The target is a Thioredoxin family protein from Pseudomonadota, and the binder is a 73-residue minibinder.

Target sequence: MTTRGWIGATVLMLAGAGLALGWLSSRPSAARDLMLLYVGAEDCAPCRSWQGTEAMTFRASPEFARIVYREVKAPTLRDVLKDEYWPDDLRTYRDRLGRGAGVPLWLVIADERIVQQSFGESQWRNSVLPKIRSLIR

Starting binder sequence, the first baseline: GENEETRDNISNRILFFLEQDPDDEELEELLDEYKDKFKNPEIGEFVLKHMKDKLKEGWITEKHYQIILKAVQ

Here is the predicted structure of the unmutated complex.
Amino acid sequence: MTTRGWIGATVLMLAGAGLALGWLSSRPSAARDLMLLYVGAEDCAPCRSWQGTEAMTFRASPEFARIVYREVKAPTLRDVLKDEYWPDDLRTYRDRLGRGAGVPLWLVIADERIVQQSFGESQWRNSVLPKIRSLIR
Amino acid sequence: GENEETRDNISNRILFFLEQDPDDEELEELLDEYKDKFKNPEIGEFVLKHMKDKLKEGWITEKHYQIILKAVQ
Repeated sequence: MTTRGWIGATVLMLAGAGLALGWLSSRPSAARDLMLLYVGAEDCAPCRSWQGTEAMTFRASPEFARIVYREVKAPTLRDVLKDEYWPDDLRTYRDRLGRGAGVPLWLVIADERIVQQSFGESQWRNSVLPKIRSLIR
Repeated sequence: GENEETRDNISNRILFFLEQDPDDEELEELLDEYKDKFKNPEIGEFVLKHMKDKLKEGWITEKHYQIILKAVQ
């Protein structure tokens, strides 16, 4: 019985306004539905390491200002998938986690589809941040 | 360096996957992905010790531990 309880925090996210250009051009609209979802736990040492270092840099970055950023955080890894930590609108992504998931976890989501799932502290610089940059240019 | 990150990632992935309530075959398939990594005793021994601790804490079951033990050995 590990599925009881919710963190009932629904975070209101503002999607950036988009411009439709009538001709094939670089498309800011491709970036307007971009979300990064972080999943982690307080008893996870690499999760704490990323939160205390790379996450701080990211929150101050131009990339952060151009995406919707959401977090799922639990006190323990044991509880991280419990409903109380997943706002209703994020549960569809929890249901679509592949068996390749671990923590710290990042889901890069474009137009409500997971376009990349990566875990492990080194994957932030090696995979996740480059993917975000490729999608927002 | 690389072995330390690798063993931590494997341990976290196993525990995360168990929270998704897999059946035994799903767990065995996950562990099979790491069979070559488990040949390195620095990785295999660490993962087993970590899982033994989680068994003692009541986080994982004896059945989970035996499947992991079989895969690492």

Every structure and every verdict on binding below is computed; no laboratory affinity measurement supports any of them.

## Variant 1: position 30

Problem. Leu30 sits on the binder's helix 2. In the baseline it makes only marginal contact with the target, brushing Arg99, a loop residue. The change is L30F, which swaps a branched aliphatic side chain for a larger aromatic one. Predict the direction in which L30F shifts affinity for the target.

Solution. Downward; the predicted affinity drops. The variant is set aside and the starting design remains the baseline. The model gives no reliable placement for the complex with Phe30, so there are no new contacts to read and the contacts cannot explain the result. One possibility is that the bulkier ring is poorly accommodated at this position, but that is only a guess.

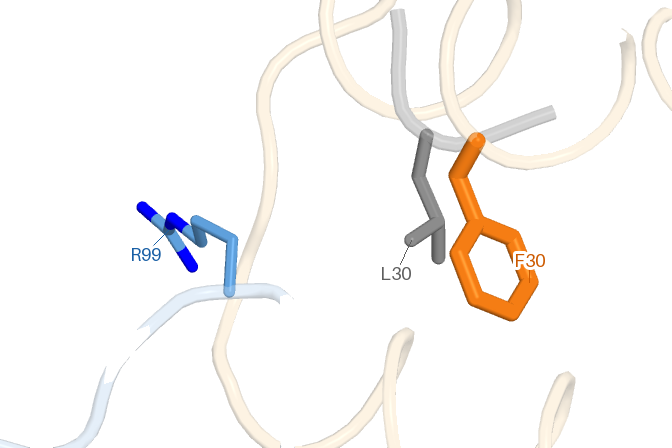
Close-up of L30F with the target's Arg99; here and in later close-ups the old side chain is gray, the new one orange and the target's residues blue. Dashes in these pictures mark polar contacts in a single prediction; the text counts only contacts that most of the models share.

## Variant 2: positions 16 and 19

Problem. Two changes on helix 1 arrive together: F16W and E19L. Phe16 is already buried among target residues Leu77, Val80, Leu81, Leu97, Ala101, Gly102 and Val103. Glu19 lies against the target's Arg78, which is on a helix. Explain what F16W and E19L together do to the binding of the binder.

Solution. They enhance it, by a large margin in the predictions, and both changes carry forward into the new baseline. Trp16 keeps most of the contacts Phe16 had, gives up Leu77, adds Arg99, and its side chain hydrogen-bonds to the backbone of Gly98. Leu19 still lies against Arg78 and now reaches Leu81 as well. Elsewhere, Glu5, Asp8 and Leu15 gain contacts with Ser122, Pro46 and Leu77. There are losses too: Glu29 and Glu33 no longer form salt bridges with the target's Arg99, and Arg13 loses a hydrogen bond to that residue's backbone. The likely reason for the gain is more nonpolar surface facing a largely nonpolar patch, though this pair alone cannot say which change matters more.

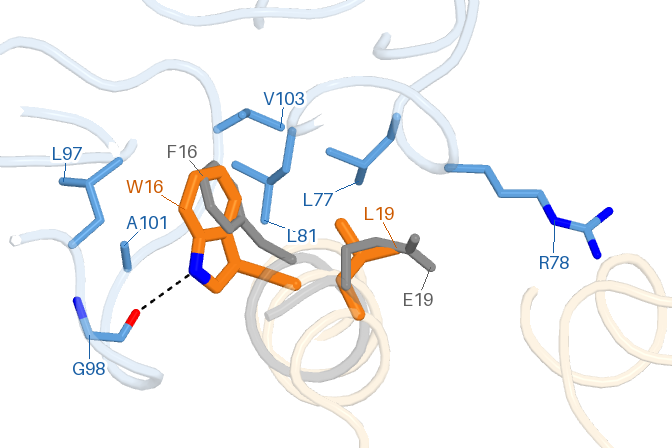
Close-up of F16W and E19L with the target's Leu77, Arg78, Leu81, Leu97, Gly98, Ala101 and Val103.

## Variant 3: position 13

Problem. Arg13, on helix 1, rests against the target's Phe119, a strand residue. The change is R13M, which removes a positive charge and leaves a flexible, nonpolar chain. After R13M, does the binder bind the target more or less avidly?

Solution. Much less avidly, according to the predictions, so Arg13 stays in the baseline. Met13 still rests against Phe119, so the direct contact looks unchanged. What differs is nearby: the binder's Glu26 loses its salt bridge with the target's Arg99, while Gln20 gains a side-chain hydrogen bond to the backbone of Gly98. The lost salt bridge may contribute, but the contacts do not fully account for so large a fall.

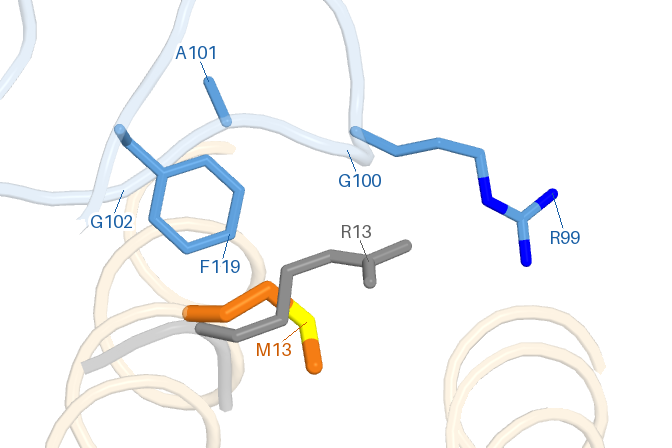
Close-up of R13M with the target's Arg99, Gly100, Ala101, Gly102 and Phe119.

## Variant 4: position 20

Problem. Gln20 lies toward the end of helix 1, one residue beyond Leu19, and touches the target's Arg99. The change is Q20F, which replaces a polar side chain with an aromatic one. Predict the direction in which Q20F shifts affinity for the target.

Solution. Upward; the predicted affinity rises, and Phe20 joins the baseline. The ring keeps the contact with Arg99 and adds Leu81 and Gly98. A plausible reason is that a large nonpolar side chain suits this spot, next to a leucine, better than a polar amide does.

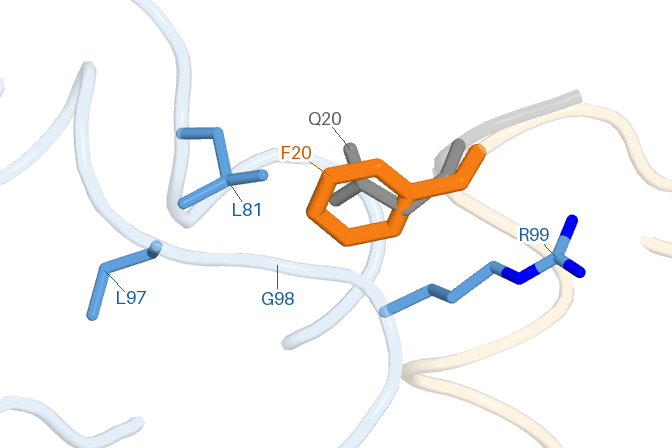
Close-up of Q20F with the target's Leu81, Leu97, Gly98 and Arg99.

## Variant 5: position 16 again

Problem. Trp16 now contacts the target's Val80, Leu81, Leu97, Arg99, Ala101, Gly102, Val103 and Leu105, and its side chain hydrogen-bonds to the backbone of Gly98. The change is W16F, which restores the original residue while Leu19 and Phe20 stay in place. Explain what W16F does to the binding of the binder.

Solution. It impairs binding, in the model's estimate, and Trp16 is kept. Phe16 regains Leu77 but loses Arg99, Leu105 and the hydrogen bond to Gly98. Around it, Glu29 recovers a salt bridge with Arg99 and Arg13 a hydrogen bond to that residue's backbone, yet the variant still ranks lower. The likely reason is that phenylalanine is smaller and has no polar group with which to make the lost hydrogen bond. This variant also isolates position 16: with Leu19 present, tryptophan is predicted to be better than phenylalanine there.

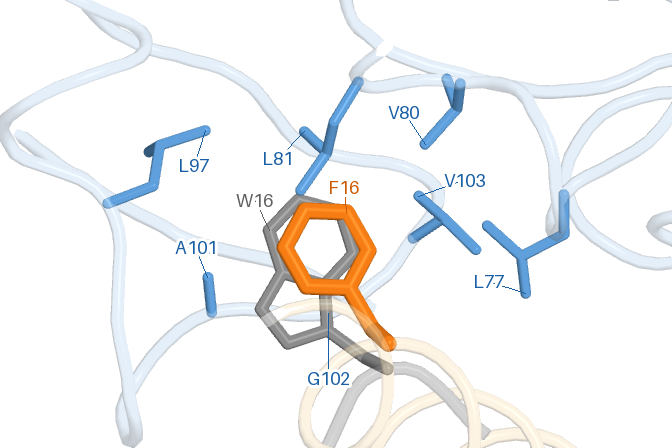
Close-up of W16F with the target's Leu77, Val80, Leu81, Leu97, Ala101, Gly102 and Val103.

## Variant 6: positions 5 and 58

Problem. Two changes sit far apart in the sequence: E5G on helix 1 and G58L in a loop. The side chain of Glu5 hydrogen-bonds to both the backbone and the side chain of the target's Ser122, and also rests against that residue. Gly58 uses its own backbone to hydrogen-bond to Arg78. After E5G and G58L, does the binder bind the target more or less avidly?

Solution. Less avidly, it is predicted, and neither change is kept. Gly5 has no lasting contact with the target, while Leu58 retains the backbone hydrogen bond to Arg78. Asn12 also loses its hydrogen bond to the backbone of Val103, and Trp16 its contact with Leu105. The loss of Glu5's side chain is a reasonable suspect, since glycine has nothing to reach Ser122 with, but the pair does not separate the two changes.

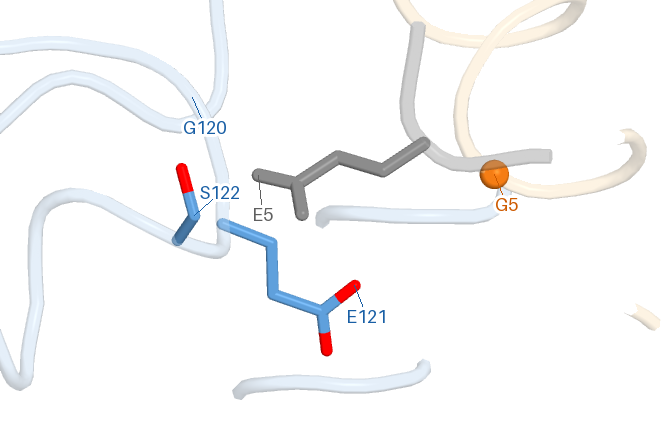
Close-up of E5G with the target's Gly120, Glu121 and Ser122.

## Variant 7: position 59

Problem. Trp59 is a loop residue that lies against the target's Leu77 and Arg78. The change is W59F, one aromatic side chain for a smaller one. Predict the direction in which W59F shifts affinity for the target.

Solution. Upward; the model expects tighter binding, and Phe59 enters the baseline. Phe59 touches the same two residues, Leu77 and Arg78. The only other listed difference looks unhelpful: the binder's Glu57 comes near the target's Asp43, which carries the same negative charge. The contacts therefore do not explain the gain. They show only that a smaller aromatic ring is enough to hold both neighbors.

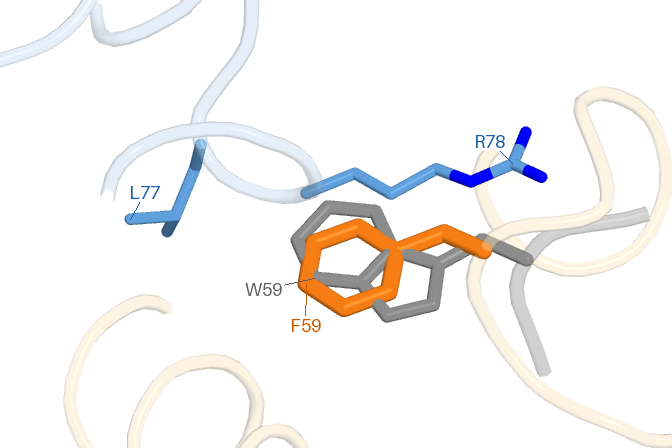
Close-up of W59F with the target's Leu77 and Arg78.

## Variant 8: position 20 again

Problem. Phe20, on helix 1, now contacts the target's Leu81, Leu97, Gly98 and Arg99. The change is F20Y, which keeps the ring and adds a hydroxyl group. Explain what F20Y does to the binding of the binder.

Solution. It leaves the predicted binding about the same, so the baseline keeps Phe20. Tyr20 still meets Leu81, Gly98 and Arg99, but no longer Leu97, and it forms no new hydrogen bond with the target. The likely reading is that the aromatic ring does most of the work here and the hydroxyl adds little.

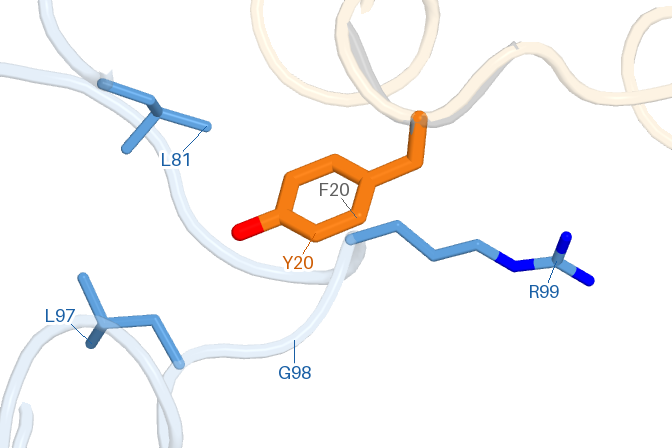
Close-up of F20Y with the target's Leu81, Leu97, Gly98 and Arg99.

## Variant 9: position 17

Problem. Phe17, beside Trp16 on helix 1, touches only one target residue, Arg99. The change is F17L, which trades the aromatic ring for a smaller aliphatic side chain. After F17L, does the binder bind the target more or less avidly?

Solution. Apparently neither; predicted binding is about unchanged, and Phe17 stays. Leu17 makes only slight contact with Arg99. Other residues shift: Arg13 hydrogen-bonds to the backbone of Arg99 and touches Gly100, the backbone of Phe20 hydrogen-bonds to Arg99, and Trp16 loses Val80. These gains and losses may offset one another, or position 17 may simply matter little.

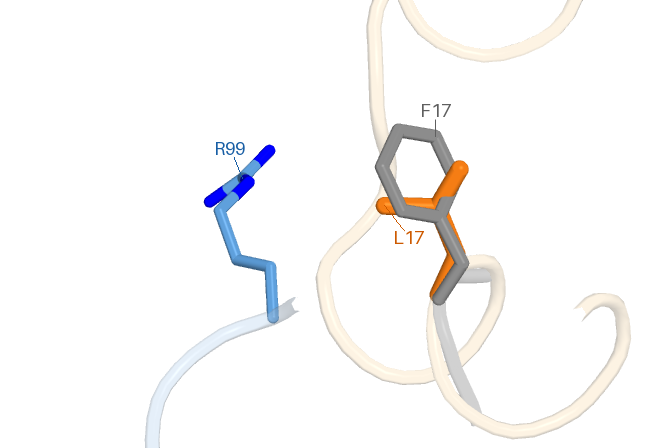
Close-up of F17L with the target's Arg99.

## Variant 10: position 13 again

Problem. R13M returns, this time in a baseline that also carries Phe20 and Phe59. Arg13 still rests against the target's Phe119. Predict the direction in which R13M shifts affinity for the target.

Solution. Neither direction; affinity is predicted to stay about the same, and Arg13 is retained. Met13 again touches Phe119, while the binder's Asn9 loses its own contact with that residue. The same change had a large predicted cost earlier, so its effect appears to depend on the surrounding sequence. One difference is that this time no loss of the salt bridge between Glu26 and Arg99 is seen.

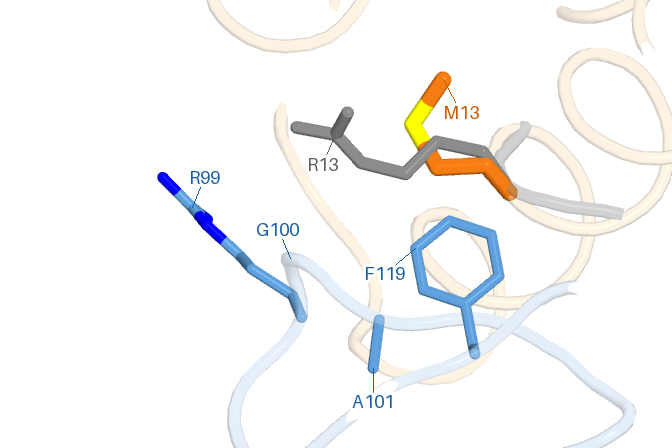
Close-up of R13M with the target's Arg99, Gly100, Ala101 and Phe119.

## Variant 11: position 12

Problem. Asn12, on helix 1, lies against the target's Val103, and its side chain hydrogen-bonds to that residue's backbone. The change is N12R, which brings in a long, positively charged side chain. Explain what N12R does to the binding of the binder.

Solution. It impairs binding, as far as the model can tell, and Asn12 stays. Arg12 touches Cys44, Pro46 and Val103, so it meets more residues than asparagine did, but the hydrogen bond to Val103 is gone. A likely reason is that the new charge finds no oppositely charged partner among these contacts.

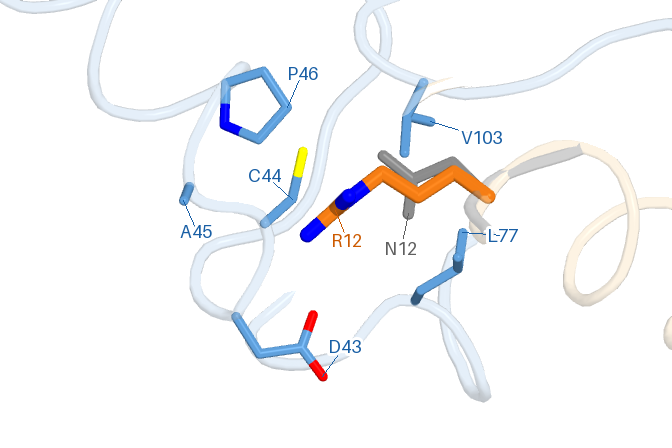
Close-up of N12R with the target's Asp43, Cys44, Ala45, Pro46, Leu77 and Val103.

## Variant 12: positions 12 and 16

Problem. Two helix 1 changes come together: N12M and W16Y. Asn12 has the contact and hydrogen bond with Val103 just described. Trp16 has its broad set of contacts, from Val80 to Leu105, plus the hydrogen bond to the backbone of Gly98. After N12M and W16Y, does the binder bind the target more or less avidly?

Solution. Far less avidly, by prediction, and both changes are dropped. Met12 reaches Cys44, Pro46 and Val103. Tyr16 keeps the hydrogen bond to Gly98 but touches only Arg99, Ala101 and Gly102, losing Val80, Leu81, Leu97, Val103 and Leu105. Glu5 also loses its hydrogen bond to the Ser122 side chain. The lost nonpolar contact around position 16 is a likely contributor, though the pair cannot assign the blame.

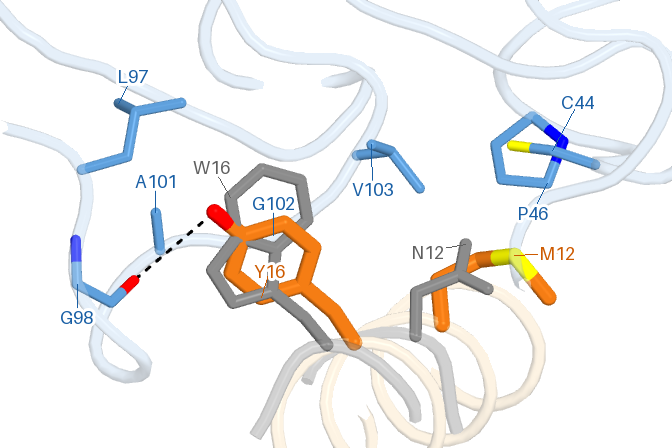
Close-up of W16Y and N12M with the target's Cys44, Pro46, Leu97, Gly98, Ala101, Gly102 and Val103.

## Variant 13: position 58

Problem. Gly58, in the loop just before Phe59, now has only a faint contact with the target's Arg78. The change is G58A, which adds a single methyl group. Predict the direction in which G58A shifts affinity for the target.

Solution. Neither direction; the predicted affinity is about unchanged, and Gly58 stays. Ala58 has the same faint contact with Arg78. So small a nonpolar addition probably alters little at a position that contributes little.

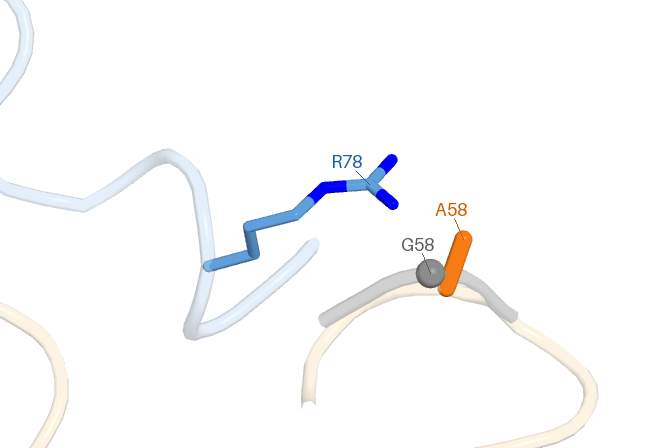
Close-up of G58A with the target's Arg78.

## Variant 14: position 12 once more

Problem. Asn12 again starts with its contact and side-chain hydrogen bond at Val103. The change is N12W, which brings in a large, uncharged aromatic side chain. Explain what N12W does to the binding of the binder.

Solution. It leaves binding about unchanged in the predictions, and Asn12 remains. Trp12 spreads over Asp43, Cys44, Pro46, Leu77 and Val103, but gives up the hydrogen bond. Nearby, Trp16 and Leu19 gain Leu77, while Leu15 loses it and Trp16 loses Val80. The wider contact may roughly repay the lost hydrogen bond.

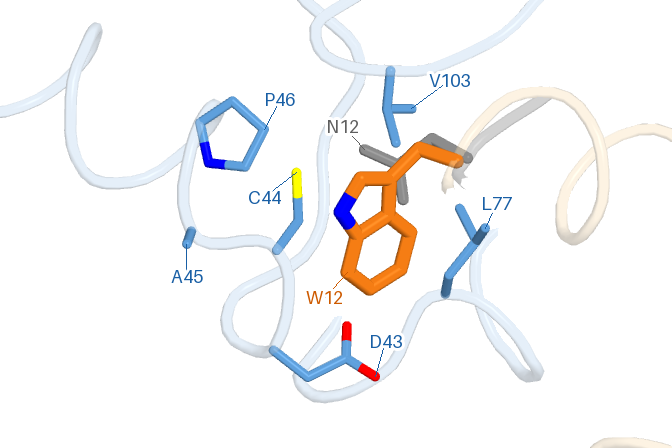
Close-up of N12W with the target's Asp43, Cys44, Ala45, Pro46, Leu77 and Val103.

## Variant 15: position 5

Problem. Glu5 holds the target's Ser122 through two side-chain hydrogen bonds and direct contact. The change is E5H, which replaces an acidic side chain with an aromatic, polar one. After E5H, does the binder bind the target more or less avidly?

Solution. Apparently neither; predicted binding is about the same, and Glu5 is kept. His5 loses both hydrogen bonds but rests against Glu121 and Ser122, and Arg13 gains contact with Gly100. The remaining contact with the target may be enough to compensate.

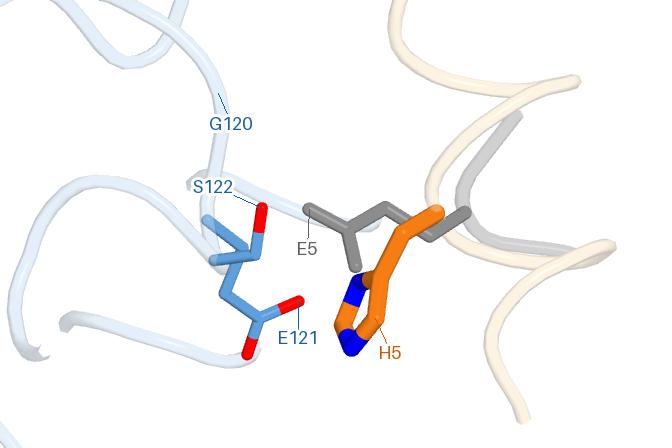
Close-up of E5H with the target's Gly120, Glu121 and Ser122.

## Variant 16: positions 5 and 12

Problem. Two helix 1 changes are made together: E5D and N12S. Both shorten a polar side chain. Glu5 starts with its hydrogen bonds to Ser122, and Asn12 with its hydrogen bond to the backbone of Val103. Predict the direction in which E5D and N12S together shift affinity for the target.

Solution. Neither direction; affinity is predicted to stay about level, and the baseline is unchanged. Asp5 keeps both hydrogen bonds to Ser122. Ser12 keeps the one to Val103 and also touches Gly102. The likely reason is that the shorter side chains preserve the same polar interactions.

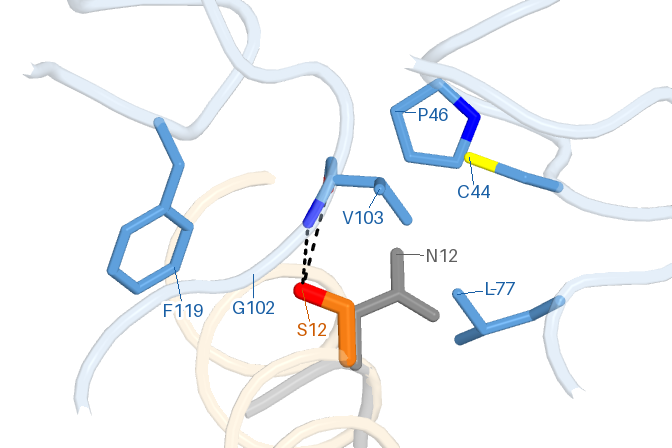
Close-up of N12S with the target's Cys44, Pro46, Leu77, Gly102, Val103 and Phe119.

## The final design

The best design overall is the baseline that came out of variant 7. It carries F16W, E19L, Q20F and W59F, and is predicted to bind far better than the starting design.

Final binder sequence: GENEETRDNISNRILWFLLFDPDDEELEELLDEYKDKFKNPEIGEFVLKHMKDKLKEGFITEKHYQIILKAVQ

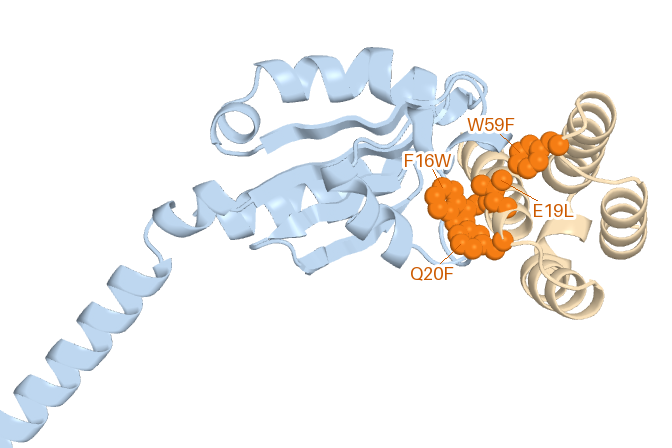
The whole final complex, with the target pale blue, the binder pale orange, and the side chains that differ from the start shown as orange spheres.

## What this target wants from a binder

The predictions favor a helix that presents large nonpolar side chains to the patch formed by the target's Val80, Leu81, Leu97, Ala101, Gly102, Val103 and Leu105. Position 16 is central. Tryptophan is favored over phenylalanine there, and tyrosine appears in a far weaker pair even though it keeps the hydrogen bond to Gly98. Position 20 favors an aromatic ring, either Phe or Tyr, over glutamine. Leu19 belongs to a strongly improved pair, but its own share is never isolated. At position 59, Phe is favored over Trp for reasons the contacts do not reveal.

Around this core, some positions are tolerant. Position 12 accepts Asn or Trp, and Ser when paired with E5D, but an arginine is disfavored. Position 5 accepts Glu or His, and Asp in that same pair; glycine appears only in a weaker pair, so caution is sensible. Positions 17 and 58 tolerate the small changes F17L and G58A. Arg13 is the safer choice, because methionine is costly in one background and neutral in another. Phe30 is best avoided.